Designing a minibinder against a Massilia DUF6968 family protein

The target is a DUF6968 family protein from Massilia, or possibly one domain of it. Its site combines an exposed strand, a neighbouring helix bearing leucines and arginines, and several loops, including the amino terminus.

Target sequence: MTKSPIDNPIAQQHYVLVRPDGSEVAVTAKVGKPYLEEATFWRCPAALDGIDGQYPDICGEGSMQPLGLALRLIRTRLLATIEDGGKLYYPEDRSMAVDAETINVVFAG

Starting binder, 70 residues: MKLSKEEVIDKAWEVLERKGEEKISIFLDGDPYGWAIRDKEELRELVNSFEDKFKEKVLDALVKWIKKNQ

Predicted structure:
Amino acid sequence: MTKSPIDNPIAQQHYVLVRPDGSEVAVTAKVGKPYLEEATFWRCPAALDGIDGQYPDICGEGSMQPLGLALRLIRTRLLATIEDGGKLYYPEDRSMAVDAETINVVFAG
Amino acid sequence: MKLSKEEVIDKAWEVLERKGEEKISIFLDGDPYGWAIRDKEELRELVNSFEDKFKEKVLDALVKWIKKNQ
Repeated sequence: MTKSPIDNPIAQQHYVLVRPDGSEVAVTAKVGKPYLEEATFWRCPAALDGIDGQYPDICGEGSMQPLGLALRLIRTRLLATIEDGGKLYYPEDRSMAVDAETINVVFAG
Repeated sequence: MKLSKEEVIDKAWEVLERKGEEKISIFLDGDPYGWAIRDKEELRELVNSFEDKFKEKVLDALVKWIKKNQ
């Protein structure tokens, strides 16, 4: 599976996840620059470090589609994590959990 | 009867191989995600890219894709 390194993400967001068992993990959502491989499909690198890790590069037609899908995949995974009882916080503000509405706005894709 | 993870992977690969296709497109929460798949191991790697609880959703999407593309 092609997983292009995301050394210089075009967008990223950091969180801290507190799981139902009380464990904490640093989470980084990040997306790399869409690129065209061998004139077949546009691809977009995406990762959700701390939860899934880096995904195989998402394919699409044109550069916009895989970028939008990368944001939507991260959104879907963050929402599922919250639904499963996880609490997300900004690293600099542990006083209030990030809710689903905020996730939907940030990853509107 | 529900197929196991390996059975779903096997059947999805059989469909891709039979059709001569190099890309699989599956729906997750209404969005059509596409990935390039060159062999069965890459399909297994796609499924394993997700935490166990979400894998079930990915496997269900693959079953729907198999039924649509048989």

At the start, the binder's second strand hydrogen-bonds to the backbone of target Cys59, while binder Tyr33, Trp35, Phe50 and Phe54 rest against the surrounding surface. All structures and binding outcomes here are computed, with no measurements behind them. Each step mutates the running best binder, initially the starting design, and is compared with it.

1. Should tyrosine in place of Trp35 be avoided? Yes, predicted binding drops sharply. From the binder's second strand, the tryptophan lies against target Met1, Pro56 and Ile58 and hydrogen-bonds to the Pro56 backbone. The tyrosine variant cannot be placed reliably on the target, so we can only infer that its smaller ring is a poor substitute.

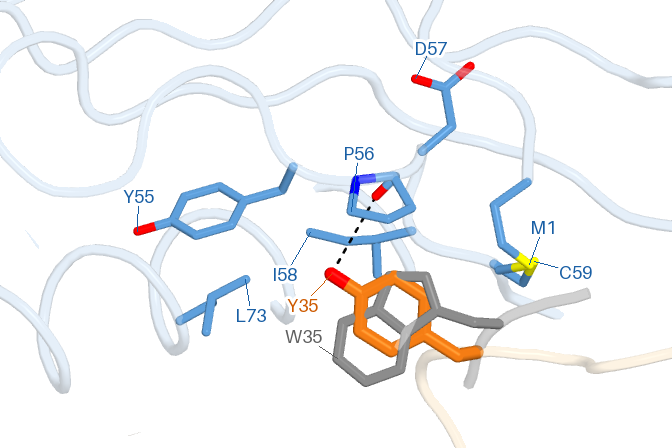
Tyrosine (new, orange) in place of Trp35 (old, gray), with target residues in blue, including Met1, Pro56 and Ile58. These views use one predicted model apiece and draw its polar contacts as dashes; the description keeps to bonds found in a majority of the models.

2. Do asparagine in place of Pro32 and aspartate in place of Glu51 impair binding? Yes, modelled binding is severely impaired. Strand position 32 only grazes the target either way. Loop residue Glu51 forms salt bridges with target Arg19 and Arg77, whereas the shorter aspartate keeps only Arg77 and sits near the like-charged target Asp84. Binder Asp31 also loses its bridge to target Arg72. Neither mutation can be blamed alone.

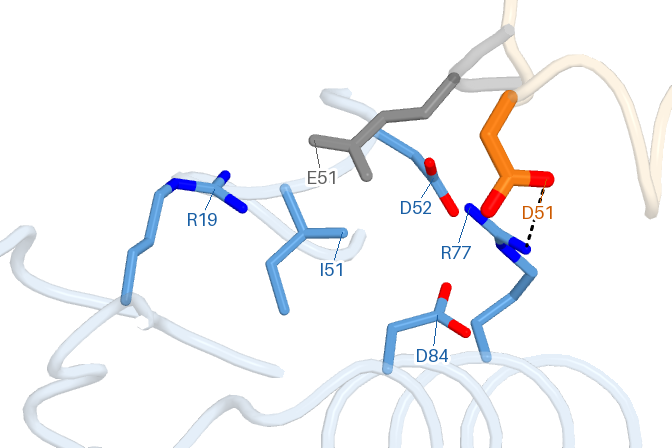
Aspartate in place of Glu51, with target Arg19, Asp52, Arg77 and Asp84.

3. What does leucine in place of Phe54 do to binding? It weakens predicted binding. The phenylalanine, in the binder's third helix, covers target Thr76, Arg77 and Ala80, while leucine meets target Tyr55 and Arg77. The binder shifts, and its Phe27 takes over target Leu69 and Leu73 from its Tyr33. The ring at 54 may help set the binder's orientation.

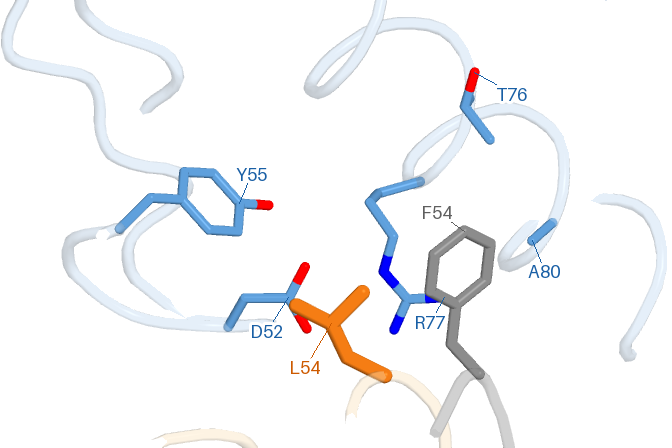
Leucine in place of Phe54, with target Tyr55, Thr76, Arg77 and Ala80.

4. Is serine in place of Asp29 likely to make the binder stickier? No, it is predicted to be far less sticky. This loop aspartate only brushes target Thr76, and serine makes no lasting contact. Yet the binder shifts, with its Phe27 again displacing its Tyr33 from target Leu69 and Leu73. The small local change does not explain that movement.

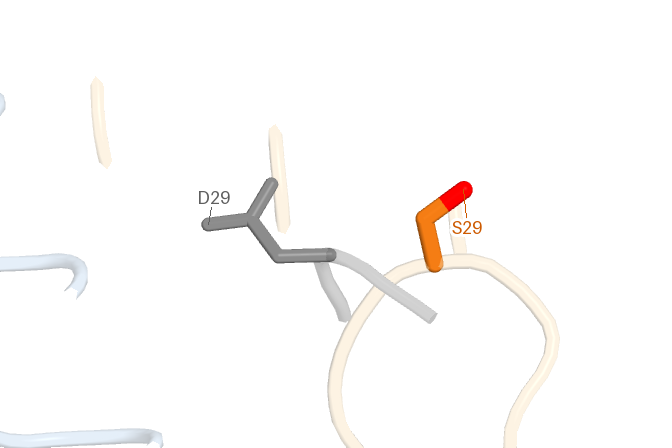
Serine in place of Asp29, with the old binder overlaid on the new pose and no target residue close enough to draw.

5. If we put histidine in place of Pro32 and serine in place of Phe50, do we lose affinity? Yes, computed affinity falls steeply, and no dependable bound arrangement emerges. Pro32 hardly meets the target, but loop residue Phe50 nestles against target Tyr55, Leu73 and Arg77. Losing that large nonpolar ring is a plausible cause, although the paired mutations leave this unproven.

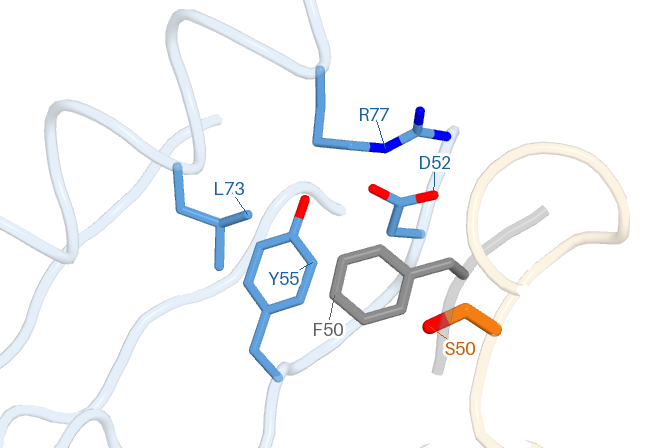
Serine in place of Phe50, with target Tyr55, Leu73 and Arg77.

6. Should isoleucine in place of Gly34 be avoided? No, it boosts predicted binding and gives a new running best. The backbone hydrogen bond to target Cys59 remains, and the new side chain now leans on that cysteine too. Isoleucine also suits a strand better than flexible glycine does. These benefits apparently outweigh a lost salt bridge between binder Lys53 and target Asp84.

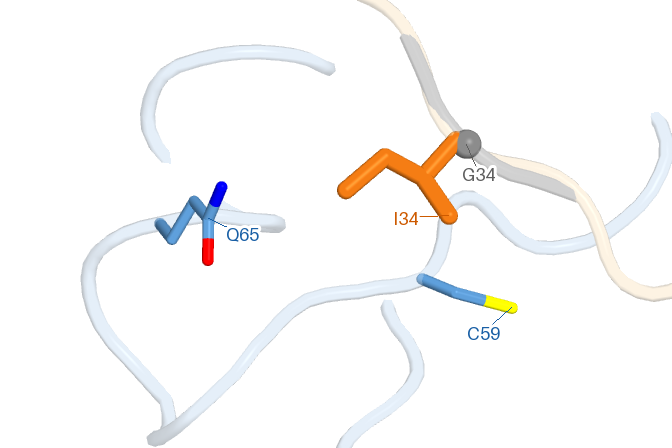
Isoleucine in place of Gly34, with target Cys59 and Gln65.

7. With Ile34 present, does serine in place of Asp29 impair binding? No; modelled binding is left about intact, and the running best keeps its aspartate. That side chain now rests on target Thr76, which serine only skims. The same mutation is very costly in step 4, so Ile34 may steady the interface enough to tolerate it.

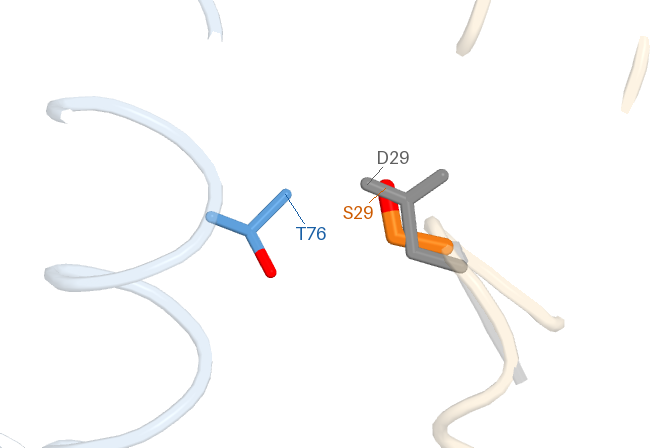
Serine in place of Asp29, with target Thr76.

8. What does leucine in place of Phe50 do to binding? It greatly weakens predicted binding. Leucine keeps none of the ring's steady contacts with target Tyr55, Leu73 and Arg77. Next door, binder Glu51 loses its salt bridge to target Arg19 and its backbone hydrogen bond to target Asp52. Being nonpolar seems insufficient here without phenylalanine's reach and flat shape.

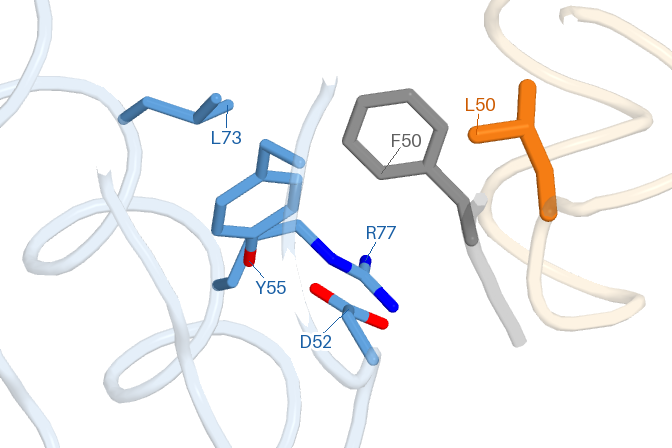
Leucine in place of Phe50, with target Asp52, Tyr55, Leu73 and Arg77.

9. Is tryptophan in place of Phe50 likely to make the binder stickier? No, it is expected to be much less sticky. Tryptophan still reaches target Tyr55 and Leu73 but gives up Arg77, and binder Glu51 again parts from target Arg19 and Asp52. With both smaller and larger replacements faring badly, this loop probably depends on a close fit.

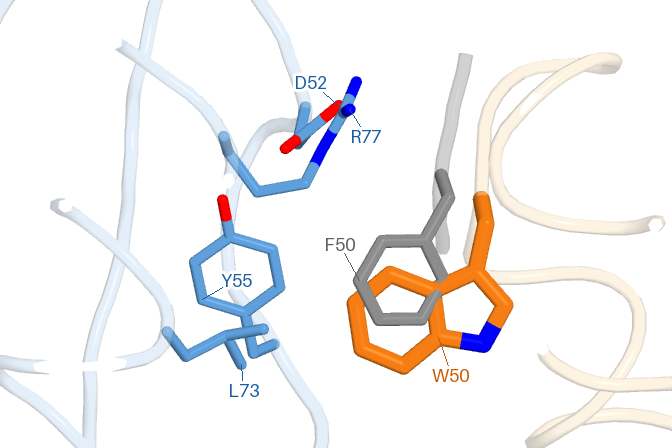
Tryptophan in place of Phe50, with target Asp52, Tyr55, Leu73 and Arg77.

10. If we put glycine in place of Ser49, do we lose affinity? Yes, predicted affinity falls a long way. At the end of the binder's second helix, serine lightly touches target Lys3, Asp52, Gln54, Tyr55 and Pro56, while glycine grazes only Asp52. Such faint contacts hardly explain the loss. Glycine may loosen the backbone leading into binder Phe50.

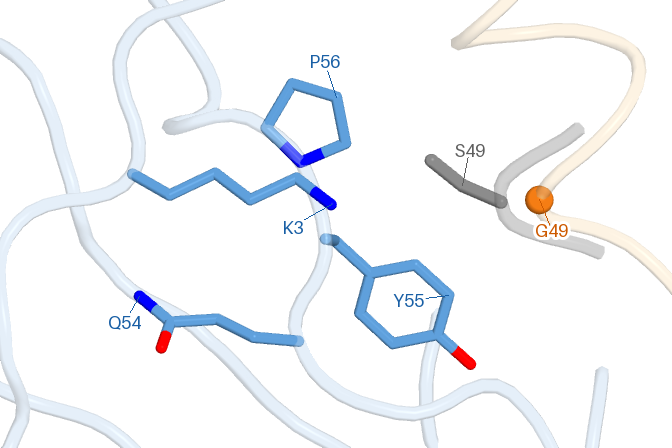
Glycine in place of Ser49, with target Lys3, Gln54, Tyr55 and Pro56.

11. Should leucines in place of both Tyr33 and Ile34 be avoided? Yes, computed binding drops. Leu33 retains target Leu69 and Leu73 but loses the tyrosine's contact with Arg72 and its hydrogen bond to the Leu73 backbone. Leu34 engages target Cys59 as isoleucine does. The cost could come from the missing ring, from leucine's weaker preference for strands, or from both.

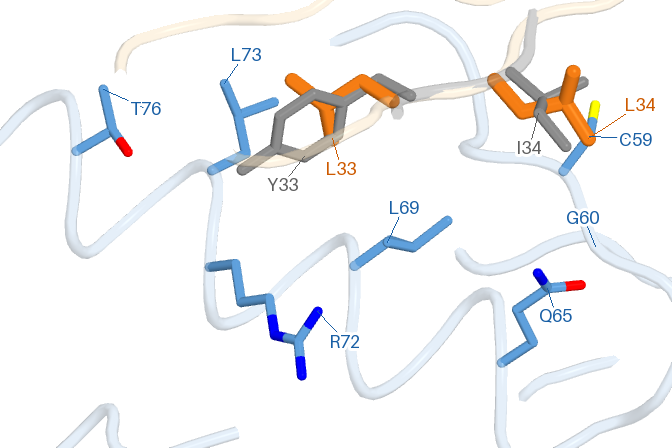
Leucines in place of Tyr33 and Ile34, with target Cys59, Leu69, Arg72 and Leu73.

12. Does glutamate in place of Ala36 impair binding? No, it improves predicted binding and joins the running best. Alanine, on the second strand, scarcely reaches target Arg43, whereas the longer, negatively charged glutamate forms a salt bridge with it. Binder Arg38 also gains a hydrogen bond to target Thr2. The new charge pair is the likeliest source of the gain.

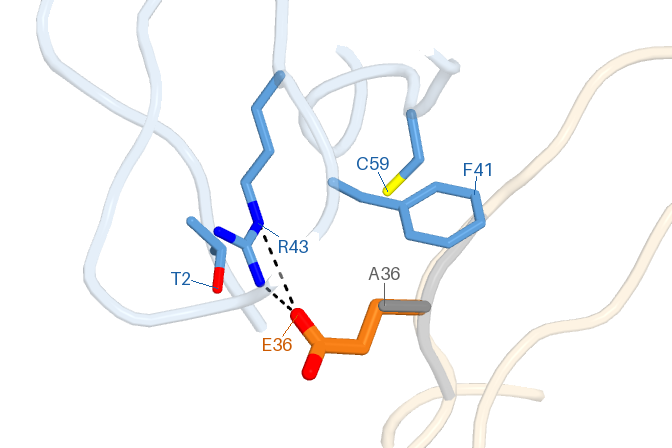
Glutamate in place of Ala36, with target Thr2, Phe41, Arg43 and Cys59.

13. What do phenylalanine in place of Tyr33 and aspartate in place of Glu42 do to binding? They strengthen modelled binding, and both are carried forward. Phe33 loses the hydrogen bond to the target backbone but still covers target Leu69, Arg72 and Leu73. In the second helix, Asp42 preserves glutamate's packing and hydrogen bond with target Met1, and binder Trp35 and Leu46 gain contact with that methionine. Closer packing there may help, but neither mutation is tested alone.

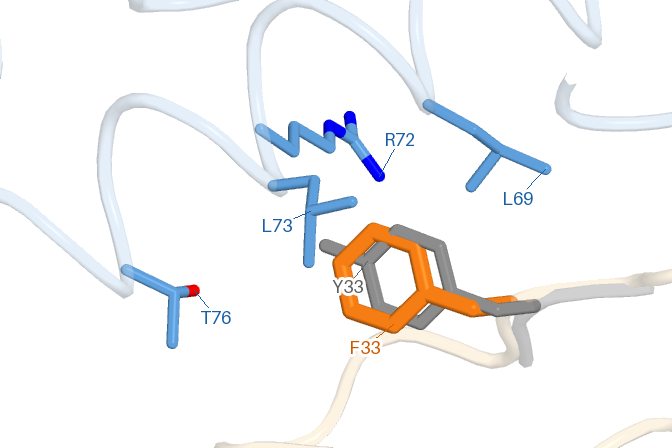
Phenylalanine in place of Tyr33, with target Leu69, Arg72, Leu73 and Thr76.

14. Is leucine in place of Glu51 likely to make the binder stickier? No, predicted binding is about unchanged, so Glu51 stays. Leucine cannot form the salt bridges to target Arg19 and Arg77, but the binder's own Asp52 takes them over. The mutation also removes a negative charge from beside the target's Asp52. These changes plausibly balance out.

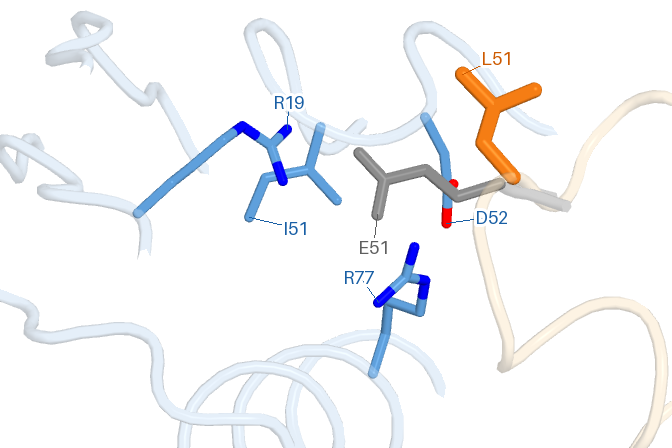
Leucine in place of Glu51, with target Arg19, Ile51, Asp52 and Arg77.

15. If we put lysine in place of Trp35, do we lose affinity? Yes, computed affinity falls heavily. Tryptophan now spans target Met1, Pro56, Ile58 and Leu73, while lysine holds only Pro56, without the hydrogen bond. Binder Phe33 also leaves target Leu69. A slender, charged side chain seems ill suited to this broad nonpolar patch.

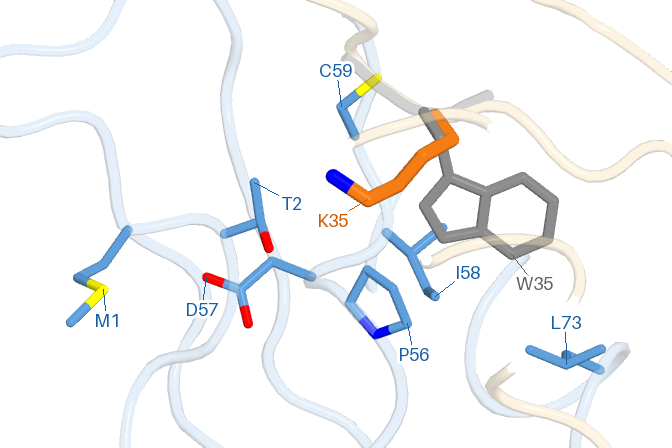
Lysine in place of Trp35, with target Met1, Pro56, Ile58 and Leu73.

16. Should aspartate in place of Glu22 be avoided? Not necessarily; it is predicted to be roughly neutral, though it is not carried forward. The loop glutamate merely brushes target Phe41, and aspartate has no stable contact. With the charge preserved at the edge of the site, there is probably little to lose.

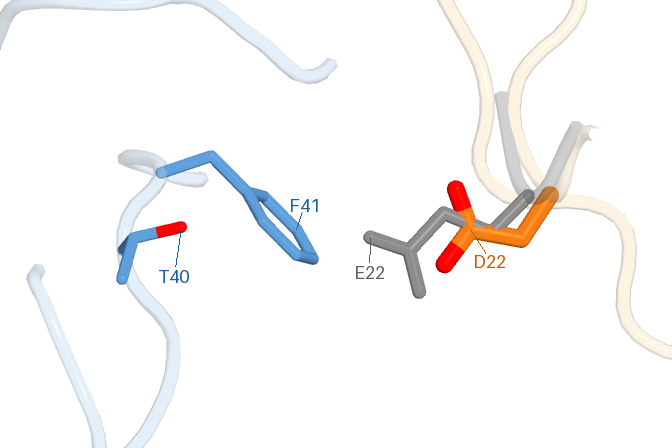
Aspartate in place of Glu22, with target Thr40 and Phe41.

17. Does histidine in place of Leu28 impair binding? Yes, modelled binding is badly impaired. This leucine in the first strand makes only glancing contact with target Leu73 and Thr76. Histidine has no steady partner on the target, and binder Asp29 slips off target Thr76. These small losses leave the size of the effect unexplained, though a polar ring might disturb the binder's own packing.

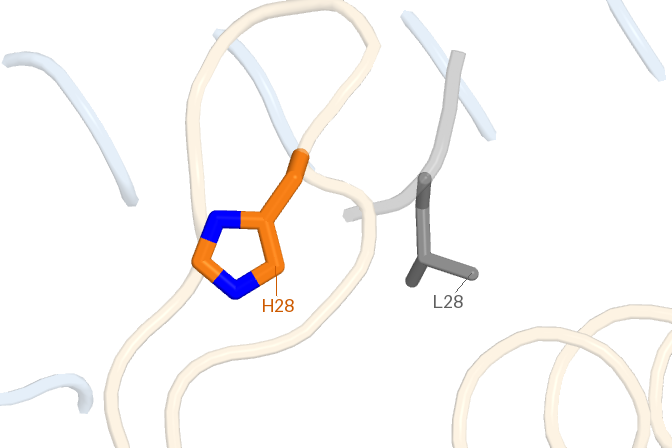
Histidine in place of Leu28, with the old binder overlaid on the new pose and no target residue close enough to draw.

The best design overall comes from step 13. It carries phenylalanine in place of Tyr33, isoleucine in place of Gly34, glutamate in place of Ala36 and aspartate in place of Glu42. It is predicted to bind far better than the starting design, and its interface is modelled with confidence.

Final sequence: MKLSKEEVIDKAWEVLERKGEEKISIFLDGDPFIWEIRDKEDLRELVNSFEDKFKEKVLDALVKWIKKNQ

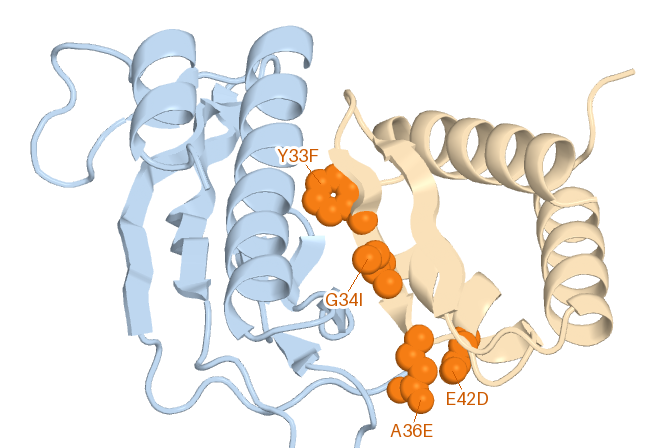
The final complex, with the target pale blue, the binder pale orange and side chains that differ from the start as orange spheres.

The predictions favor a binder whose strand pairs with target Cys59 amid closely fitted aromatic side chains. On the binder, that means tryptophan at 35 for target Met1, Pro56, Ile58 and Leu73, phenylalanine at 50 for target Tyr55, Leu73 and Arg77, and phenylalanine at 54 along the target helix. Binder position 33 suits an aromatic ring, with no need for a hydroxyl, and position 34 does better with isoleucine than with glycine.

Around this core, the favored design has acidic side chains: binder Glu36 faces target Arg43, binder Asp31 faces target Arg72 and Arg75, and binder Asp42 and Glu45 hold the target's amino terminus. The charge at binder position 51 appears dispensable when a neighbour can stand in. The predictions argue against shrinking Trp35 or Phe54, resizing Phe50 in either direction, and placing glycine at 49 or histidine at 28, even though those last two binder positions hardly touch the target.